The target is a saccharopine dehydrogenase NADP binding domain-containing protein from Fusarium, possibly just one domain of it.

Target sequence: MIDIVLLGATGYTGRLCASYMAQVLPGNVSWAIAGRSESKLQALHKELQLEEPKCTVYALDLASDEAISELVKTSRVIVNTIGPYATTCGTAVIRACAENGTDYVDW

Starting minibinder: GRPYVNVYRAVREDGRPVLRLIASTDARPASARRRFAREIVDHLPPELRERVRRAVEEREEDEDEDVPALPARNMRDALALLVAAVPYLLAN

Predicted starting complex, target first:
Amino acid sequence: MIDIVLLGATGYTGRLCASYMAQVLPGNVSWAIAGRSESKLQALHKELQLEEPKCTVYALDLASDEAISELVKTSRVIVNTIGPYATTCGTAVIRACAENGTDYVDW
Amino acid sequence: GRPYVNVYRAVREDGRPVLRLIASTDARPASARRRFAREIVDHLPPELRERVRRAVEEREEDEDEDVPALPARNMRDALALLVAAVPYLLAN
């Protein structure tokens, strides 16, 4: 179970959010940086000097409703930085959060 | 459009799973950010309160325009509020 999943972490907005979370989250809060590209996520993880097991990398196929549901089930809160205007996955994430009792934050 | 930070709680309404909006703020006006921060900071775990309060207050004191373009600056402010809201959700 992961306390916070940052979805869209390698985008412009997501990278800013990841940098801020790295500075402010206490040691007892687990989180993941999530998105489509494992290689970009691993690069970001290294750039911000993040450490497992506190922060993990979670790559997934954002076109797959099953992959989204699986991610959401592992998460207490989804922080979504992928805008509804940028992808078709936004509705699937919202639906999965509601169905699985996962809280959701966006803009 | 304006960047709003939206916080939703997953609940059941009439047996249906939904996301209920429980807090929202326009992230661009400093007064709105201060109001939102005050509302949620008092409900945060003690170990997070000072860090979040300081981050919000530092945005108020930043009068220097050396920071790049307004959308990027407003984006950082919205991210600070977004991250502040998450520990509030986790406290429940």

All structures and changes in binding described here come from computation, and none has been measured.

The first step, Ala10Gln/Val86Leu, ranks worse than the starting design. In that parent, the binder's Ala10, on strand 1, lies against target Gly101 and Thr102 and makes a backbone hydrogen bond to Asp103, while Val86, on helix 3, touches target Val77. Both swaps add bulk and may crowd these sites, but the variant has no reliable pose in which to check. The parent stays.

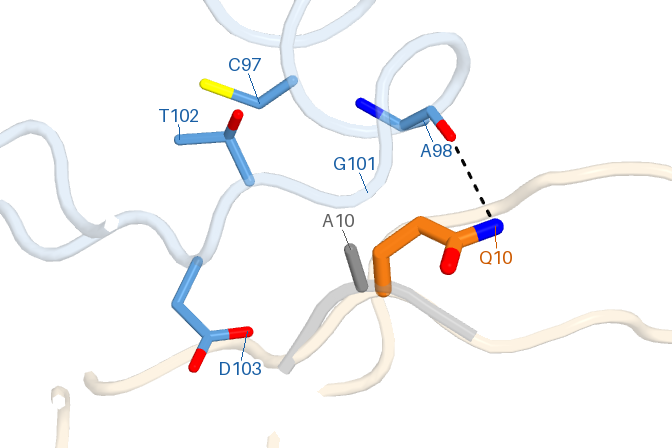
Ala10Gln beside target Gly101, Thr102 and Asp103, with the old side chain gray, the new one orange and target residues blue. The close-ups each come from a single predicted structure, whose polar contacts are dashed; some don't hold up in repeat predictions, and the text doesn't count them.

Arg9Ala/Leu19Phe is predicted to bind more weakly and is dropped. The binder's Arg9 forms a salt bridge with target Asp103, and its Leu19, on strand 2, nestles among target Ile94, Cys97, Ala98 and Tyr104. Alanine cannot pair with the acid, and phenylalanine asks for more room. The new complex is too uncertain to show which matters.

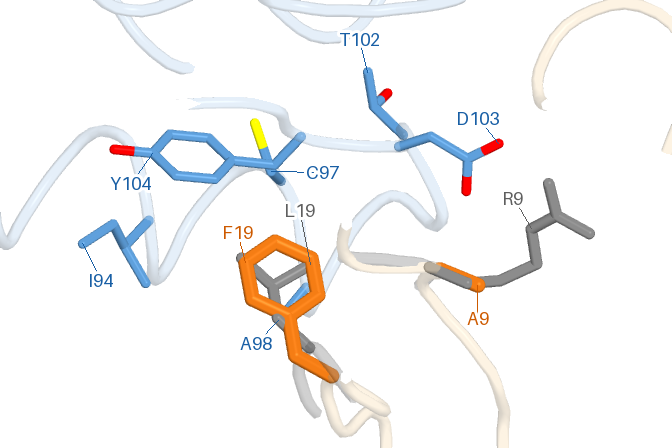
Leu19Phe and Arg9Ala with target Ile94, Cys97, Ala98, Asp103 and Tyr104.

Ala80Leu/Leu89Tyr, both on helix 3, is predicted to be tolerated, ranking about level with the parent. Leu80 meets target Tyr20 as alanine did, and Tyr89 rests on target Asp103, which leucine only grazed. However, the binder shifts, and its Val86 and Leu90 come away from target Val77. Gain and loss may cancel, and the parent is kept.

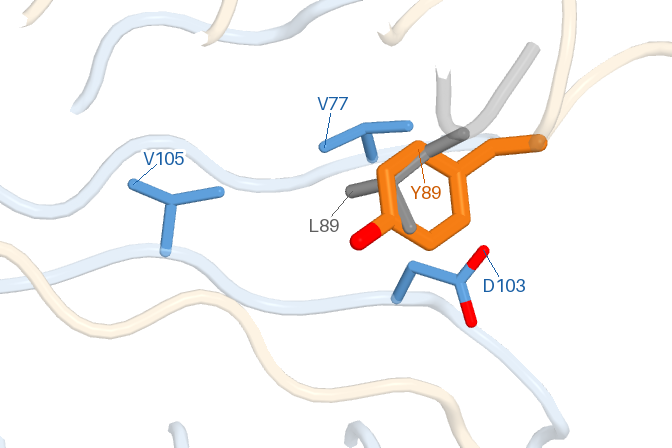
Leu89Tyr near target Val77, Asp103 and Val105.

Asn6Arg/Leu82Ser/Pro87Arg ranks far better and becomes the parent. On strand 1, Arg6 keeps the backbone pairing with target Asp106 and replaces asparagine's hydrogen bond with a salt bridge. On helix 3, the small Ser82 sits against target Trp107, where leucine met Val105. Arg87 reaches target Pro26, whereas proline had no lasting contact, although the binder's Ala80 leaves target Tyr20. Charge pairing and the removal of a proline from a helix are both plausible benefits, but the credit cannot be divided.

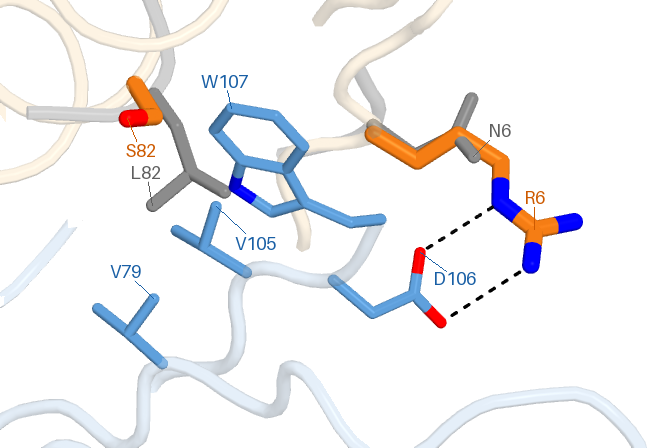
Asn6Arg and Leu82Ser with target Val79, Val105, Asp106 and Trp107.

Val5Met/Ala78Val/Val83Thr is predicted to be very damaging and is discarded. In the parent, Val5, in the loop before strand 1, and Ala78, on helix 3, both touch target Trp107, while Val83 lies on target Tyr20 and Met21. The swaps enlarge two neighbors of the tryptophan and bring a hydroxyl to a nonpolar patch. Either could be unfavorable, but no dependable pose emerges.

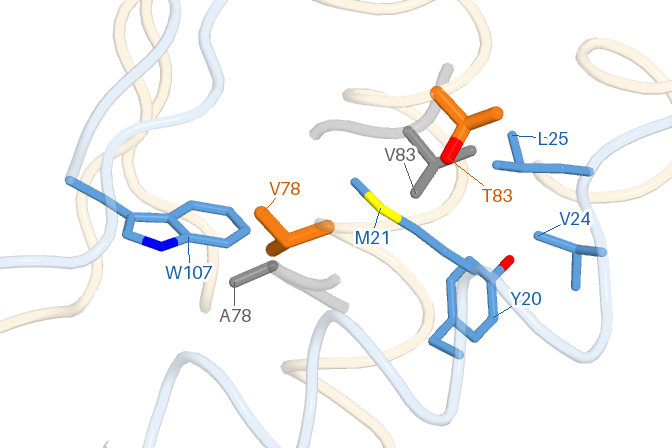
Val83Thr and Ala78Val with target Tyr20, Met21 and Trp107.

The step Arg6Asn/Met75Ile/Val83Leu ranks far worse, so the parent stands. Asn6 retains the backbone pairing with target Asp106 but trades the salt bridge for a hydrogen bond. Ile75, on helix 3, keeps methionine's contact with target Leu16 and exchanges Trp107 for Tyr12. Leu83 touches target Tyr20 and Met21 just as valine did. The lost charge pair and tryptophan contact are possible causes, though neither is tested alone.

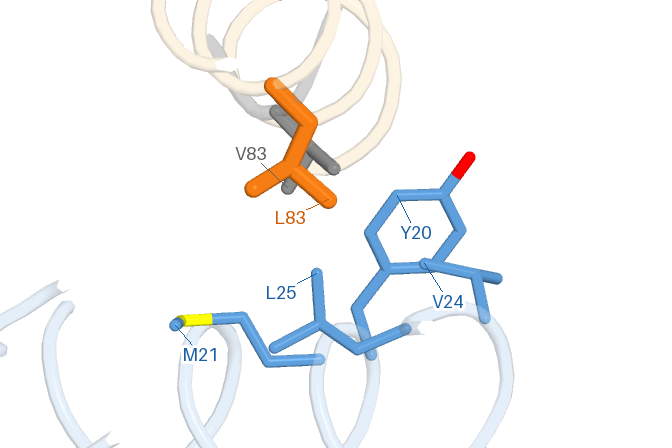
Val83Leu beside target Tyr20, Met21, Val24 and Leu25.

Weaker binding is predicted for Arg76Tyr/Ala78Gln/Ser82Tyr, all on helix 3, and it is set aside. Tyr76 gives up arginine's faint contact with target Tyr20, and the polar Gln78 only skims the Trp107 ring that alanine sat against. Tyr82 keeps serine's contact with Trp107 and adds target Val79 and Val105. That extra packing does not rescue the combination, perhaps because a large ring fits poorly this close to the target's strands.

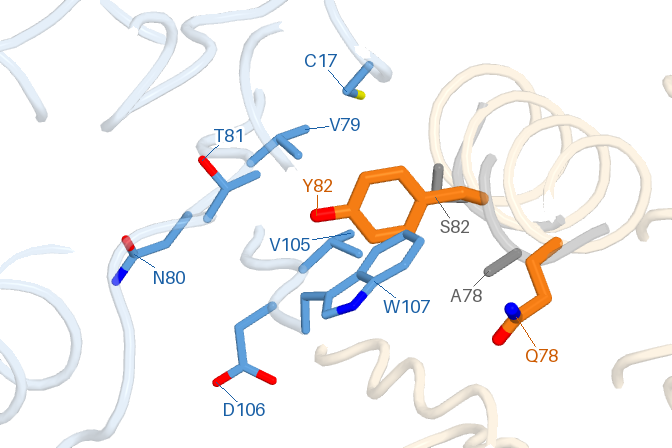
Ser82Tyr and Ala78Gln with target Val79, Val105 and Trp107.

Arg73Gly, on its own, ranks far worse and is not kept. Neither residue, in the loop before helix 3, holds a stable contact with the target. Farther along, the binder's Val83 moves from target Met21 to Val24. Glycine may loosen the loop that positions the helix, but the contacts do little to explain so large a drop.

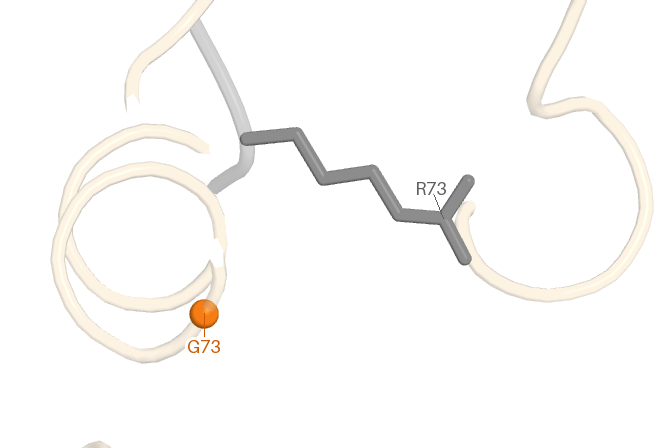
Arg73Gly, with the old binder laid onto the new pose and no target residue near enough to draw.

With Arg87Lys/Leu90Asp, predicted binding is much weaker, and the parent remains. The binder's Arg87 rests on target Pro26, and its Leu90 fits among target Asp3, Ile4, Arg76 and Val77. Neither replacement keeps a stable contact. The whole pose moves, separating binder Ala10 from target Thr102 and binder Leu79 from target Leu16 and Trp107. Aspartate is probably a poor match for a partly greasy site that already includes an acid, though the lysine may contribute too.

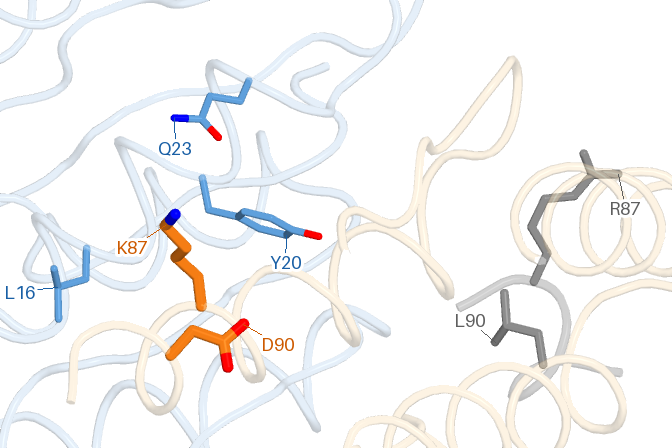
Leu90Asp and Arg87Lys, with the old binder laid onto the new pose and target Leu16, Tyr20 and Gln23 drawn.

Val5Met/Leu19Tyr/Pro45Trp also ranks far worse and is dropped. In the parent, Val5 touches target Trp107, Leu19 occupies the patch between target Ile94 and Tyr104, and Pro45, in a loop, brushes target Tyr20. Every replacement is larger, so crowding is conceivable, but there is no trustworthy pose. Val5Met has now appeared in two heavy losses, both times with other swaps.

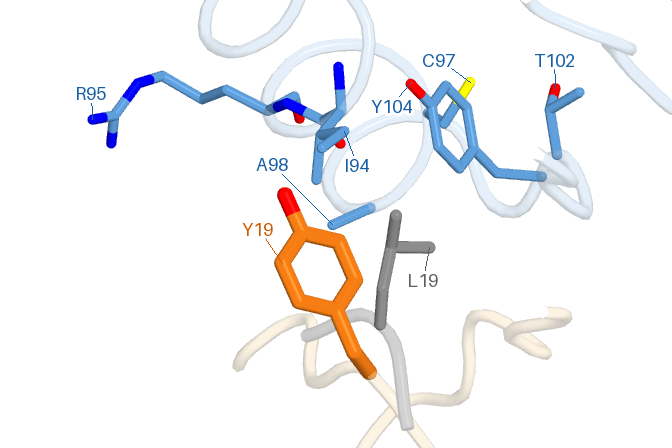
Leu19Tyr among target Ile94, Cys97, Ala98 and Tyr104.

Pro17Ala/Leu89Ile/Leu90Ala is predicted to be severely damaging, leaving the parent in place. The binder's Pro17, on strand 2, lies against target Ala98 and Glu99. Its Leu89 covers target Val77 and Asp103, next to Leu90 in the site around target Ile4. The alanines remove nonpolar surface at separate parts of the interface, which may explain the result, although the variant cannot be placed with confidence.

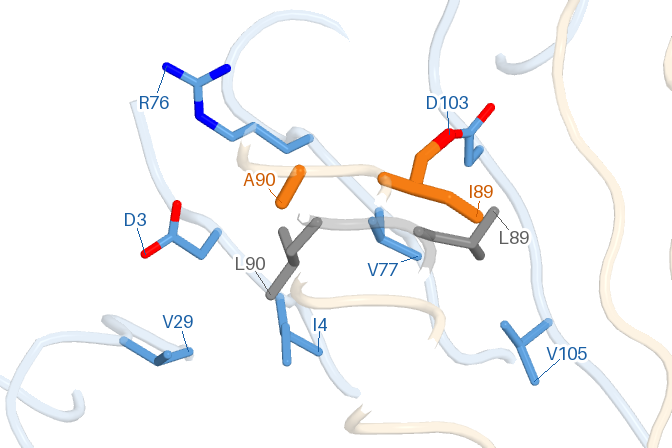
Leu90Ala and Leu89Ile with target Asp3, Ile4, Arg76, Val77 and Asp103.

The single swap Val83Tyr ranks far worse and is discarded. Valine sits on target Tyr20 and Met21, whereas tyrosine keeps Tyr20, loses Met21 and extends to Val24 and Leu25. Elsewhere, binder Val5 parts from target Trp107 and binder Val86 from target Val77. The ring seems too large to let helix 3 settle against the target's helix without disturbing other contacts.

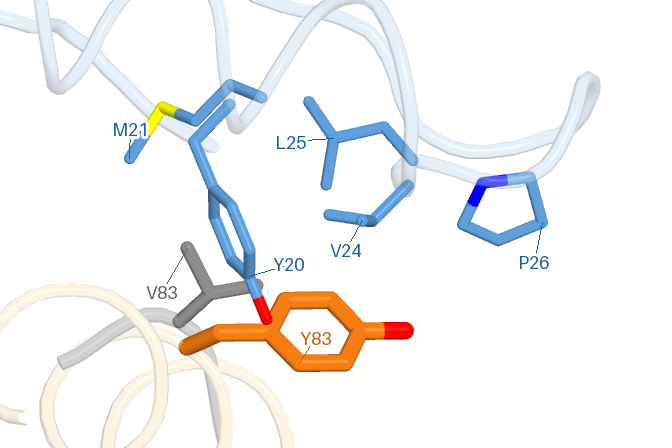
Val83Tyr against target Tyr20, Met21, Val24 and Leu25.

Arg9Tyr/Leu19Phe/Leu79Ala is predicted to bind much more weakly and is not carried forward. Tyr9 only grazes target Asp103, like the arginine in this parent, and Phe19 meets the same residues as leucine. The clearest change is on helix 3, where Ala79 keeps target Tyr20 and Trp107 but no longer reaches Leu16 or Cys17. Binder Met75, Ala80 and Val83 pick up target Thr13, Tyr20 and Val24 respectively, while binder Val5 loses Trp107 and Ala10 loses Thr102. An underfilled site at position 79 is a reasonable suspect, though the swap is not isolated.

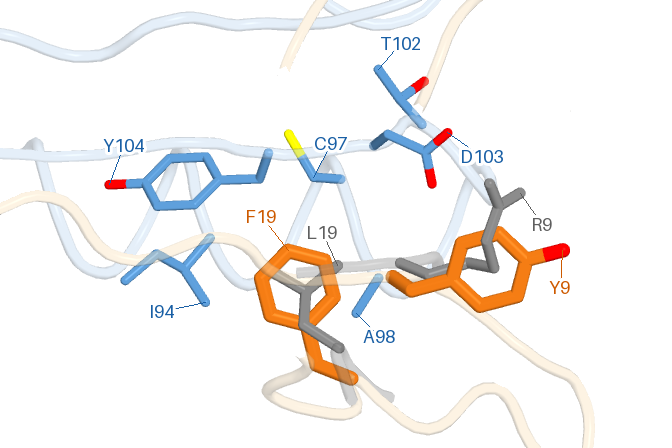
Leu19Phe and Arg9Tyr with target Ile94, Cys97, Ala98, Asp103 and Tyr104.

Val18Trp/Leu89Tyr ranks far worse, and the parent is unchanged. The binder's Val18, on strand 2, has only a glancing contact with target Ala98, while Leu89 lies on target Val77 and Asp103. The variant gives no credible pose. Tyr89 was tolerated earlier, which casts suspicion on the bulky tryptophan, but that was in another parent and with another partner swap.

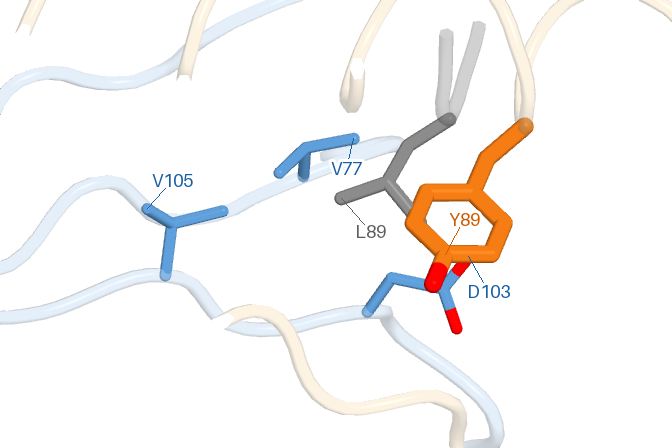
Leu89Tyr with target Val77, Asp103 and Val105.

Ala27Gly/Ala78Tyr is predicted to be advantageous and becomes the parent. Binder position 27 lies in a loop and has no lasting target contact before or after. Tyr78 meets target Trp107 as alanine did, but offers a broad aromatic face. That may suit the tryptophan better than the valine or glutamine tried here, although an indirect effect of the glycine cannot be excluded.

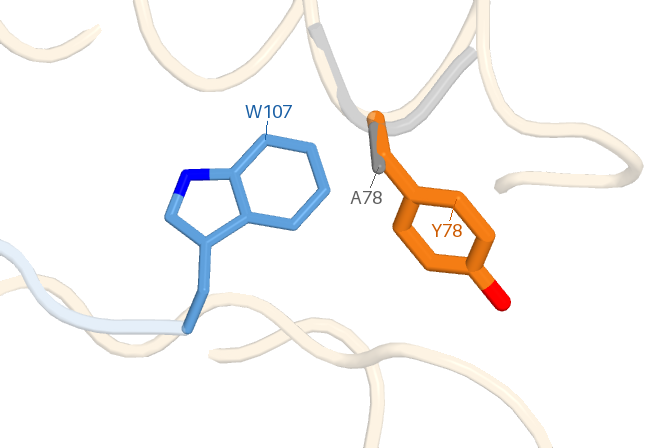
Ala78Tyr beside target Trp107.

Tyr4Trp/Leu19Val/Leu79Ile leaves the ranking essentially unchanged, so the parent is retained. Trp4 only brushes target Asp106 and Trp107, where tyrosine lay against Trp107. The shorter Val19 holds target Cys97 and Ala98 but loses Ile94 and Tyr104. Ile79 preserves leucine's contacts with target Leu16, Cys17, Tyr20 and Trp107. Elsewhere in the binder, Arg9 gains a salt bridge to target Asp103, Ala80 gains Tyr20, and Met75 moves from Leu16 to Thr13, while Tyr78 loses Trp107 and Val83 loses Met21. These changes appear to balance.

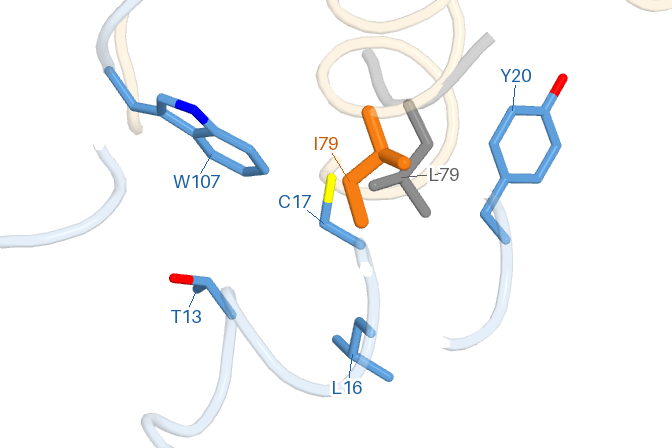
Leu79Ile among target Leu16, Cys17, Tyr20 and Trp107.

Val41Ala is predicted to bind more tightly and becomes the parent. The position is on the binder's helix 1, and neither residue makes a stable contact with the target. Alanine favors helices more than valine does and might steady the fold, but the contacts offer no explanation.

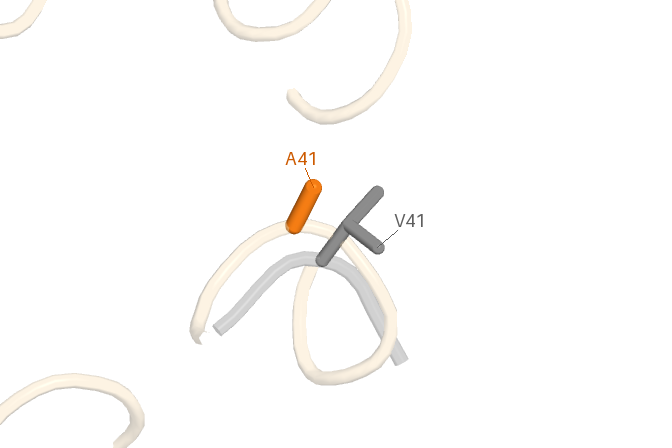
Val41Ala, with no target residue close enough to be drawn.

This design is the best overall. It carries Asn6Arg/Ala27Gly/Val41Ala/Ala78Tyr/Leu82Ser/Pro87Arg, ranks far better than the start and has a confidently predicted interface.

Final sequence: GRPYVRVYRAVREDGRPVLRLIASTDGRPASARRRFAREIADHLPPELRERVRRAVEEREEDEDEDVPALPARNMRDYLALSVAAVRYLLAN

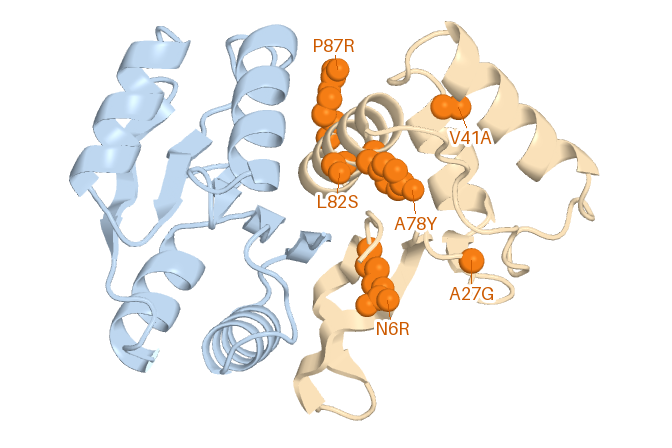
The whole final complex, with the target pale blue, the binder pale orange and side chains that differ from the start as orange spheres.

The predictions favor a binder that pairs a strand with the target's edge strand and lays a helix across the neighboring nonpolar surface. Binder Arg6, Tyr8 and Ala10 make backbone hydrogen bonds to target Asp106, Tyr104 and Asp103, with Val7 against Val105. Arginine is the favored choice at position 6, although its salt bridge is absent from the final model. On strand 2, Pro17 and an aliphatic residue at 19 cover the target helix around Ala98. Rings at 19 appear only in variants that rank worse.

Target Trp107 is surrounded by binder Tyr4, Val5, Met75, Tyr78, Leu79 and Ser82, and the serine also forms a hydrogen bond to it in the final model. The favored pattern is an aromatic at 78, a small polar residue at 82, and leucine or isoleucine at 79 to reach target Leu16 and Cys17. Farther along helix 3, the predictions prefer a compact valine at 83 against target Tyr20, Met21 and Val24, arginine at 87 on Pro26, and nonpolar residues at 86, 89 and 90 around Val77.

The clearest swaps to avoid, each tested alone, are tyrosine at 83 and glycine at 73. Combined swaps also argue, less firmly, against shrinking Leu79 or Leu90, placing an acid at 90, and lengthening Val5. Positions off the interface deserve attention too, since single swaps at 41 and 73 move predicted binding in opposite directions without any stable target contact of their own.